The target is a ribbon-helix-helix domain-containing protein from Alphaproteobacteria.

Target sequence: MIERTQTGVRISTSLLKVLKALAEKKDMSLGDLLEGIVLHAFEGRQPFSNDTLSVIEKLKDIYDCRLTSADSHLHPDQDE

Starting minibinder sequence: GSSPERRQRVLDALQALVLAAIAWARYVNENGDDPGDERYQELGDATVDAAFDFLDAIADNPNFRFDDQ

Predicted starting complex, target first:
């Protein structure tokens, strides 16, 4: 059996805390927040303003959410 | 009710969706909204794919709540 508890579960838990806090700040349910993210994606629109991203980063720090832009660490210009 | 596997699938899809959305939004806010930008399109496509996976996972677990209930 597998390492699911090492990364996915812990990271998902802290991310959920961030999302719940963000939803509370926006005075909406978590479900409504997630629906909004999905709808923005389907409309070809990124779902988070600069202000919202700043709040998310602060919440990630508060809840020790280690999900970072490491997944997007690779730059488009690395082919030089 | 949901099985542990279906619940974990929802949580994994949720994580993927939110991470993709954050990466996409950060890219746009730093680099601008350029639909001709390949990176912009890749990030958006990843977010859309994650959204479909999330909706699929929810459909497979219709009693799922985001909180433990």
């Amino acid at each position: 059996m597998i390492e699911r508890t090492q990364t996915g579960v812990r990271i998902s838990t802290s991310l959920l805390k961030v999302l719940k806090a963000l939803a509370e700040k926006k005075d909406m349910s978590l479900g409504d927040l997630l629906e909004g993210i999905v709808l923005h994606a389907f409309e070809g629109r990124q779902p988070f303003s600069n202000d919202t991203l700043s709040v998310i980063e602060k919440l990630k720090d508060i809840y020790d959410c280690r999900l970072t832009s490491a997944d997007s660490h690779l730059h488009p210009d690395q082919d030089e | 009710g949901s099985s542990p596997e279906r619940r974990q699938r929802v949580l994994d899809a949720l994580q993927a969706l939110v991470l993709a959305a954050i990466a996409w939004a950060r890219y746009v806010n730093e680099n601008g909204d350029d639909p001709g930008d390949e990176r912009y399109q890749e990030l958006g496509d990843a977010t859309v794919d994650a959204a479909f996976d999330f909706l699929d996972a929810i459909a497979d677990n219709p009693n799922f709540r985001f909180d433990d209930q």

All structures and outcomes described here are computed, and none has been measured in an experiment.

## Mutant 1: A25S

The substitution is A to S at position 25, in helix 1 of the binder, where alanine lies against target Q46, F48 and L53. Predicted affinity is higher than for the starting design, and the mutant becomes the reference, the best design so far and the basis for further substitutions.

Serine keeps those neighbors and adds a hydrogen bond to the backbone of target F48. The likely advantage is a hydroxyl that pairs with the main chain while adding little bulk. Elsewhere, binder W24 reaches target P47, and binder L55 leaves target V38.

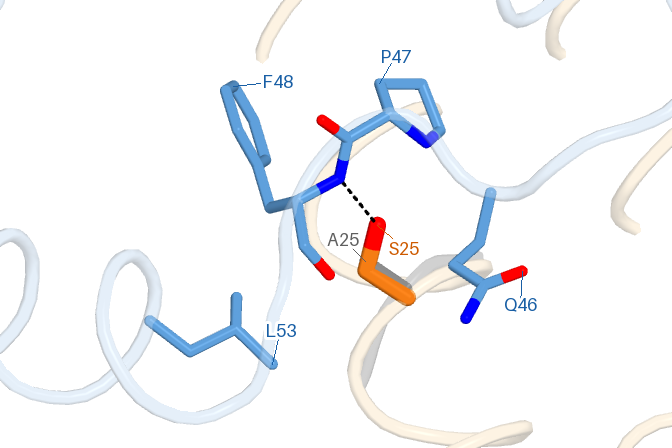
A to S at position 25, with the old side chain in gray, the new one in orange, and target Q46, P47, F48 and L53 in blue. Each close-up shows one of several predicted models, with close polar atoms joined by dashes; the text counts only contacts that most of the models share.

## Mutant 2: R26E

R to E at position 26 reverses a charge in helix 1, where arginine forms a salt bridge with target E57 but also lies near the positive target K60. Predicted affinity is about the same, and the reference stands.

Glutamate rests against target L53, close to the like charge of E57, while binder L19 gains contact with target D71. With both signs of charge nearby, this site may offer neither side chain a clear advantage.

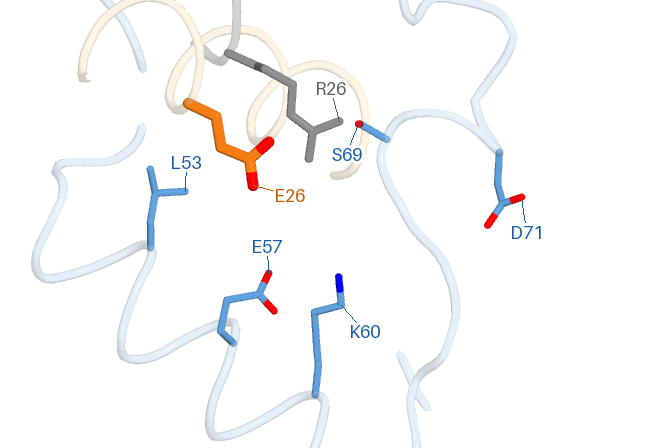
R to E at position 26, with target L53, E57, K60 and D71.

## Mutant 3: A21R

A to R at position 21 replaces a helix 1 methyl group that sits against target P47 and F48. The result is a large predicted loss, and alanine is kept.

The mutant cannot be placed reliably on the target, so its contacts are unknown. A long, charged side chain probably cannot fit where the helix approaches these nonpolar rings so closely.

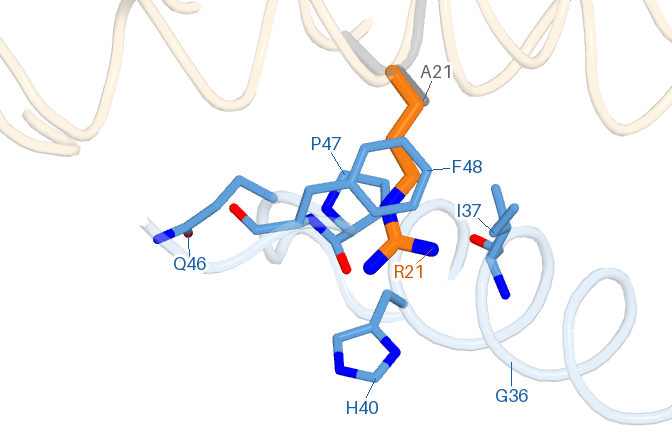
A to R at position 21, with the mutant overlaid on the reference pose near target I37, H40, P47 and F48.

## Mutant 4: Q8F

Early in helix 1, Q to F at position 8 replaces a glutamine that touches target V9. The substitution is computed to be neutral and is not retained.

Phenylalanine also touches V9, and binder F54 and L55 pick up target L34 and V38, respectively. The contacts do not explain why this extra packing brings no benefit.

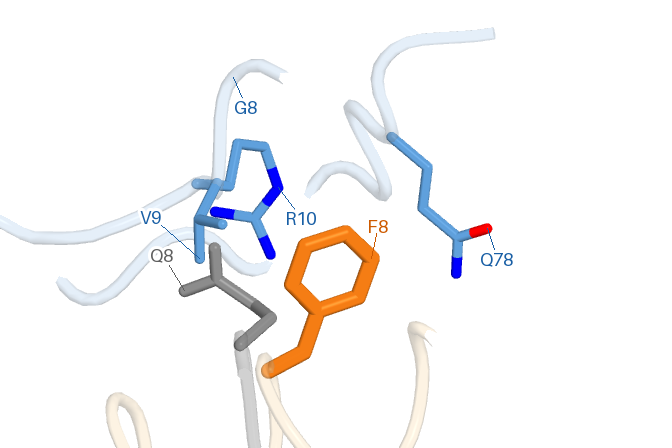
Q to F at position 8, with the reference overlaid on the mutant pose beside target G8, V9 and R10.

## Mutant 5: N29L

N to L at position 29 removes a helix 1 amide that lies against target N50 and hydrogen bonds to it. The mutant is predicted to bind about as well as the reference, which stays in place.

Leucine, similar in size, preserves the contact but cannot form the hydrogen bond. That bond may be worth little, as is common when water can satisfy the same groups.

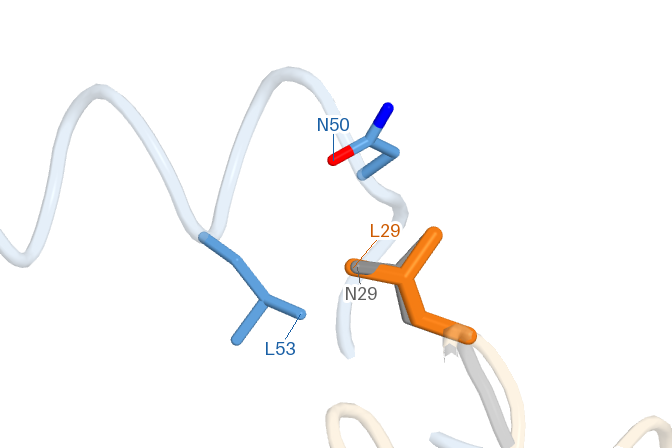
N to L at position 29, with target N50 and L53.

## Mutant 6: Q8L

Q to L at position 8 puts an aliphatic side chain in place of the glutamine beside target V9. There is no clear predicted gain or loss, and glutamine stays.

Leucine finds no lasting partner, although binder I22 now meets target L53 and binder F66 meets target L16. Since glutamine, phenylalanine and leucine fare alike, position 8 appears peripheral.

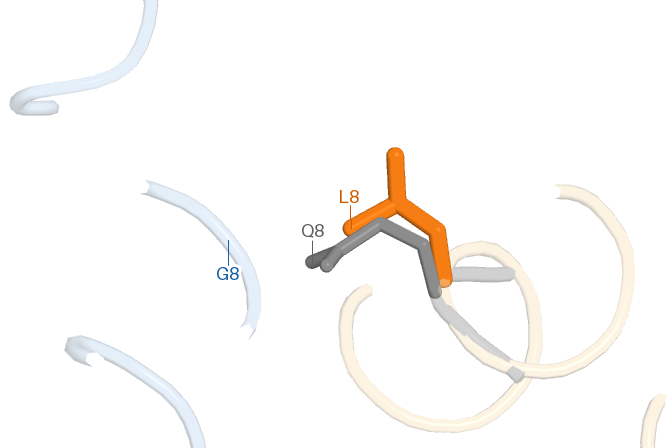
Q to L at position 8, with the reference overlaid on the mutant pose near target G8.

## Mutant 7: A51K

In helix 2, A to K at position 51 replaces an alanine nestled against target V38 and F42. This mutant is expected to be a far weaker binder and is set aside.

No dependable model of the complex emerges. Lysine plausibly crowds the hydrophobic patch and brings a charge that is costly to bury, much as arginine may at position 21.

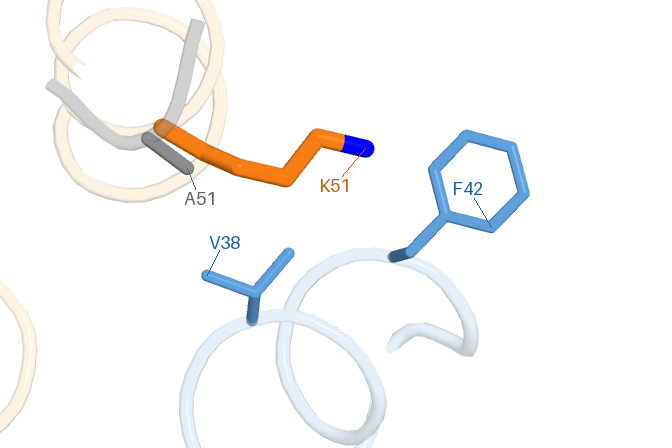
A to K at position 51, with target V38 and F42.

## Mutant 8: E5A, I22L and R26E

Three substitutions come together in helix 1: E to A at position 5, I to L at position 22 and R to E at position 26. In the reference, E5 has no regular partner, I22 touches target F48, and R26 pairs with target E57. Predicted affinity is essentially unchanged, and none is carried forward.

Binder A5 stays off the interface, and L22 touches target F48 and I56. Binder E26 meets target L53 and hydrogen bonds to target S69, but lies near the negative E57. The new contacts may offset the lost salt bridge, though the individual effects cannot be separated here.

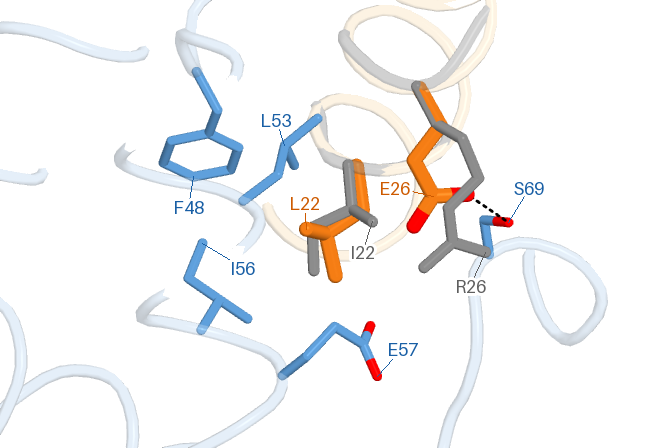
I to L at position 22 and R to E at position 26, with the reference overlaid on the mutant pose beside target F48, L53, I56, E57 and S69.

## Mutant 9: D67L

D to L at position 67, in the binder's terminal loop, removes an aspartate that forms a salt bridge with target K20. The computed effect is neutral, so the reference is unchanged.

Leucine makes no persistent contact. A salt bridge from a presumably mobile tail seems to contribute little.

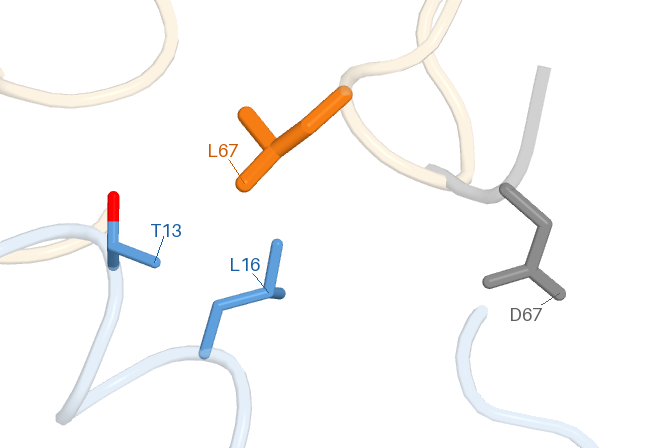
D to L at position 67, with the reference overlaid on the mutant pose near target T13 and L16.

## Mutant 10: Q15F

Q to F at position 15 replaces a helix 1 glutamine that touches target I11 and L15 and hydrogen bonds to the side chain and backbone of target S12. Expected binding is about the same, and the substitution is dropped.

The ring keeps the contacts with I11 and L15 without the hydrogen bonds. Either those bonds matter little or the larger nonpolar surface compensates.

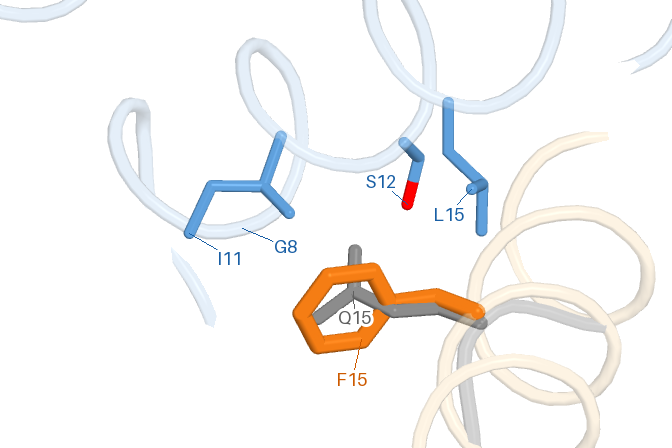
Q to F at position 15, with target I11, S12 and L15.

## Mutant 11: A20R, V48R and D67E

This mutant combines A to R at position 20 in helix 1, V to R at position 48 in helix 2, and D to E at position 67 in the loop. Beforehand, A20 has no stable contact, V48 lies against target A41 and F42, and D67 pairs with target K20. The combination is computed to be favorable, and all three enter the reference.

Binder R48 keeps only F42, while R20 and E67 hold no lasting contacts. Binder F54 gains target V38, and binder W24 loses target A41. These contacts do not explain the gain, and no single substitution can be credited.

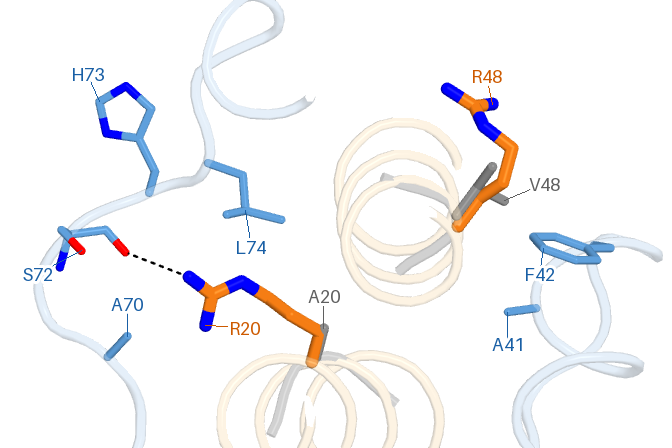
V to R at position 48 and A to R at position 20, with the earlier binder overlaid on the mutant pose beside target A41, F42, S72 and H73.

## Mutant 12: Q15E

Q to E at position 15 places a charge on the side chain that, in the new reference, touches target I11 and L15. Predicted affinity holds level, and glutamine remains.

Glutamate keeps target L15 and exchanges I11 for target L67. Its methylene groups match those of glutamine and probably pack comparably.

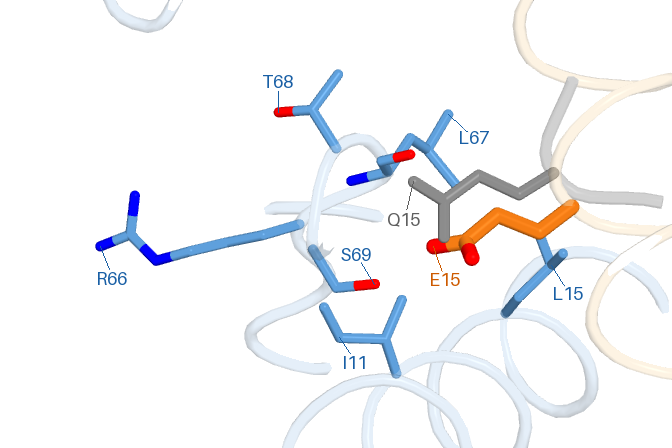
Q to E at position 15, with target I11, L15, R66 and L67.

## Mutant 13: Y40W

Y to W at position 40 enlarges a helix 2 aromatic residue that only grazes target G44. The mutant is predicted to bind better and becomes the reference.

Tryptophan settles against G44, while binder L11 gains target L16 and binder L19 gains target D71. Glycine leaves the backbone of this target loop accessible, and the broader indole ring likely covers it more fully than tyrosine does.

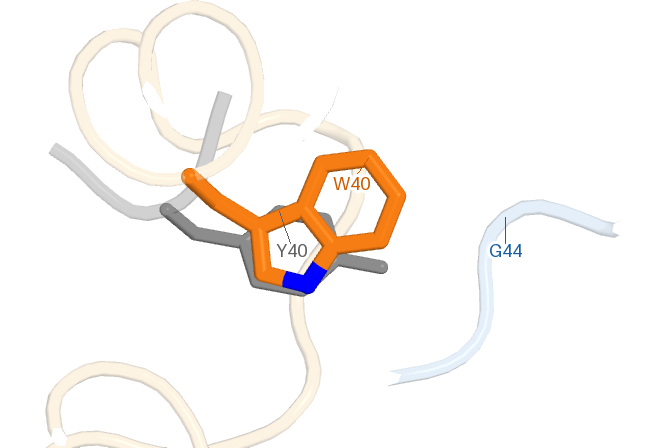
Y to W at position 40, with target G44.

## Mutant 14: N29A

N to A at position 29 shortens an asparagine that now touches target N50 and hydrogen bonds to target Q46 and the F48 backbone. The change is computed to make little difference and is not adopted.

Alanine only brushes target N50 and L53. Binder L19 also loses target D71, and binder I22 loses target L53. Together with the leucine mutant, this suggests that the amide is dispensable despite its hydrogen bonds.

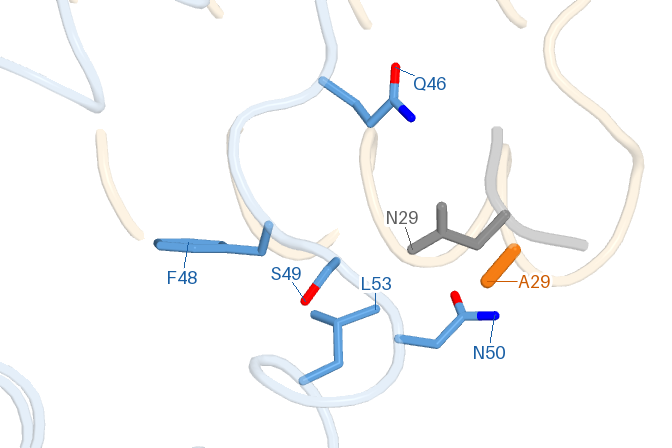
N to A at position 29, with target Q46, F48, N50 and L53.

## Mutant 15: F52V

In helix 2, F to V at position 52 removes a ring that rests against target F42. The mutant is expected to bind much like the reference, which keeps phenylalanine.

Valine still reaches F42, although binder L19 parts from target D71. A smaller hydrophobic group apparently suffices here.

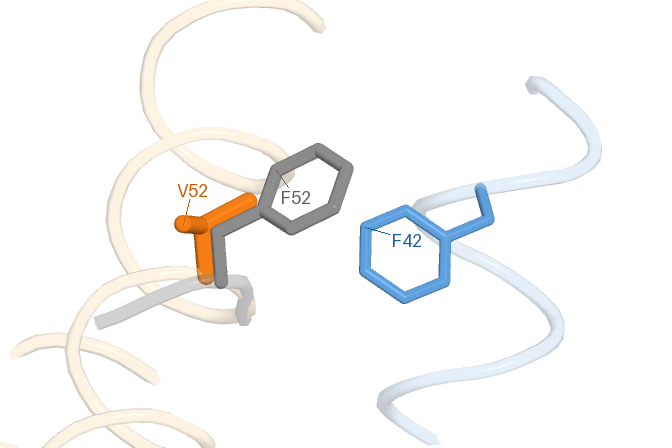
F to V at position 52, with target F42.

## Mutant 16: Q15E

Q to E at position 15 is now made in the reference carrying W40, where the glutamine touches only target L15. Predicted affinity is about the same, and the reference stands.

Glutamate again contacts target L15 and L67. The repeated result supports the view that this position tolerates varied chemistry.

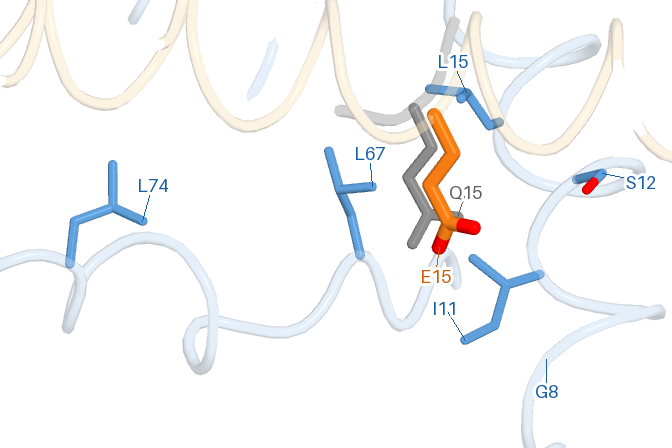
Q to E at position 15, with target I11, S12, L15 and L67.

## Mutant 17: L19I

L to I at position 19 shifts the branch point of a helix 1 side chain lying against target L67 and D71. Neither a gain nor a loss is predicted, and leucine is retained.

Isoleucine keeps L67 but not D71. The D71 contact comes and goes among neutral mutants, so it is probably minor.

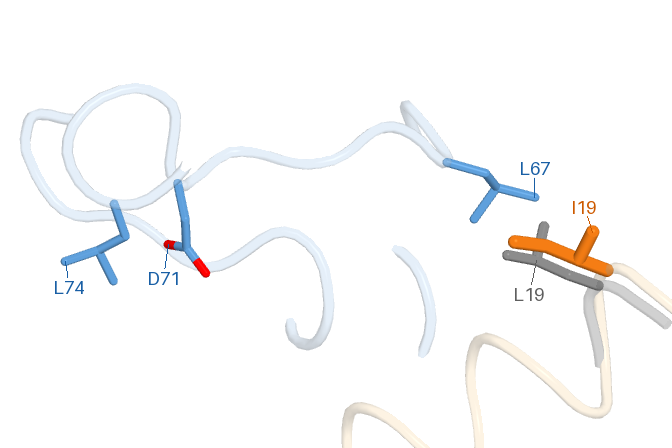
L to I at position 19, with target L67, D71 and L74.

## Mutant 18: S25A

S to A at position 25 restores the starting residue where serine touches target Q46, F48 and L53 and hydrogen bonds to the F48 backbone. Predicted affinity is lower, and serine stays.

Alanine keeps F48 and L53 but loses Q46 and the hydrogen bond. Binder L11, L19 and I22 lose target L16, D71 and L53, respectively, while binder R26 pairs with target D71 and nears the like charge of target K60. The forward and reverse substitutions agree, which points to the hydroxyl's backbone bond as the likely cause.

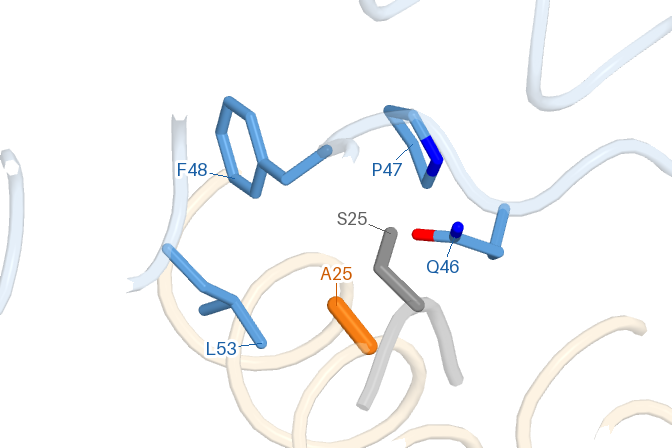
S to A at position 25, with target Q46, P47, F48 and L53.

## The resulting design

The best design overall is mutant 13, which carries R20, S25, W40, R48 and E67. It is predicted to bind far better than the starting design, and its interface is modelled with confidence.

Final sequence: GSSPERRQRVLDALQALVLRAIAWSRYVNENGDDPGDERWQELGDATRDAAFDFLDAIADNPNFRFEDQ

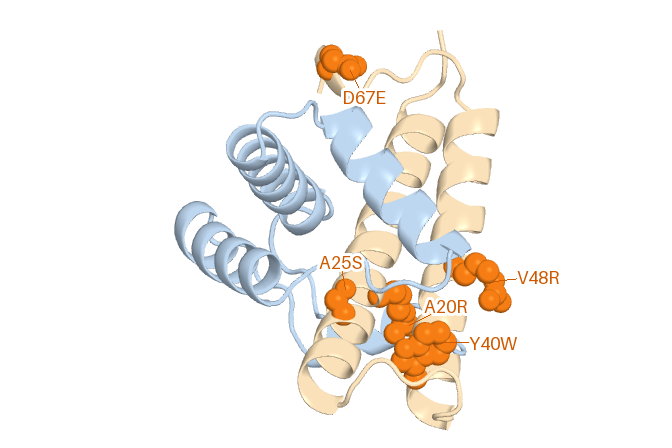
The whole final complex, with the target in pale blue, the binder in pale orange and the side chains that differ from the start as orange spheres.

## What the target wants from a binder

The predictions favor a largely hydrophobic face built from two helices. In helix 1, binder L11, L14, L17 and V18 cover target L15, L16, L19, L34 and I37, while binder A21, I22, W24 and S25 engage the target loop from G44 to F48. In helix 2, binder A51, F52 and L55 gather around target V38 and F42. Several of these positions are never substituted, so their importance is inferred from contacts alone.

The clearest predicted preferences lie along that target loop: serine at binder position 25, to bond with the F48 backbone, and tryptophan at position 40, to cover G44. Binder R20, R48 and E67 are supported only as a set, although the final model shows R20 hydrogen bonding to the backbone of target S72.

Binder positions 8, 15, 26, 29 and 67 tolerate the alternatives tried, even at the cost of a hydrogen bond or salt bridge, and positions 19 and 52 accept another hydrophobic residue. What the predictions most disfavor is a long, charged side chain at position 21 or 51, where alanine fits closely against nonpolar target surface.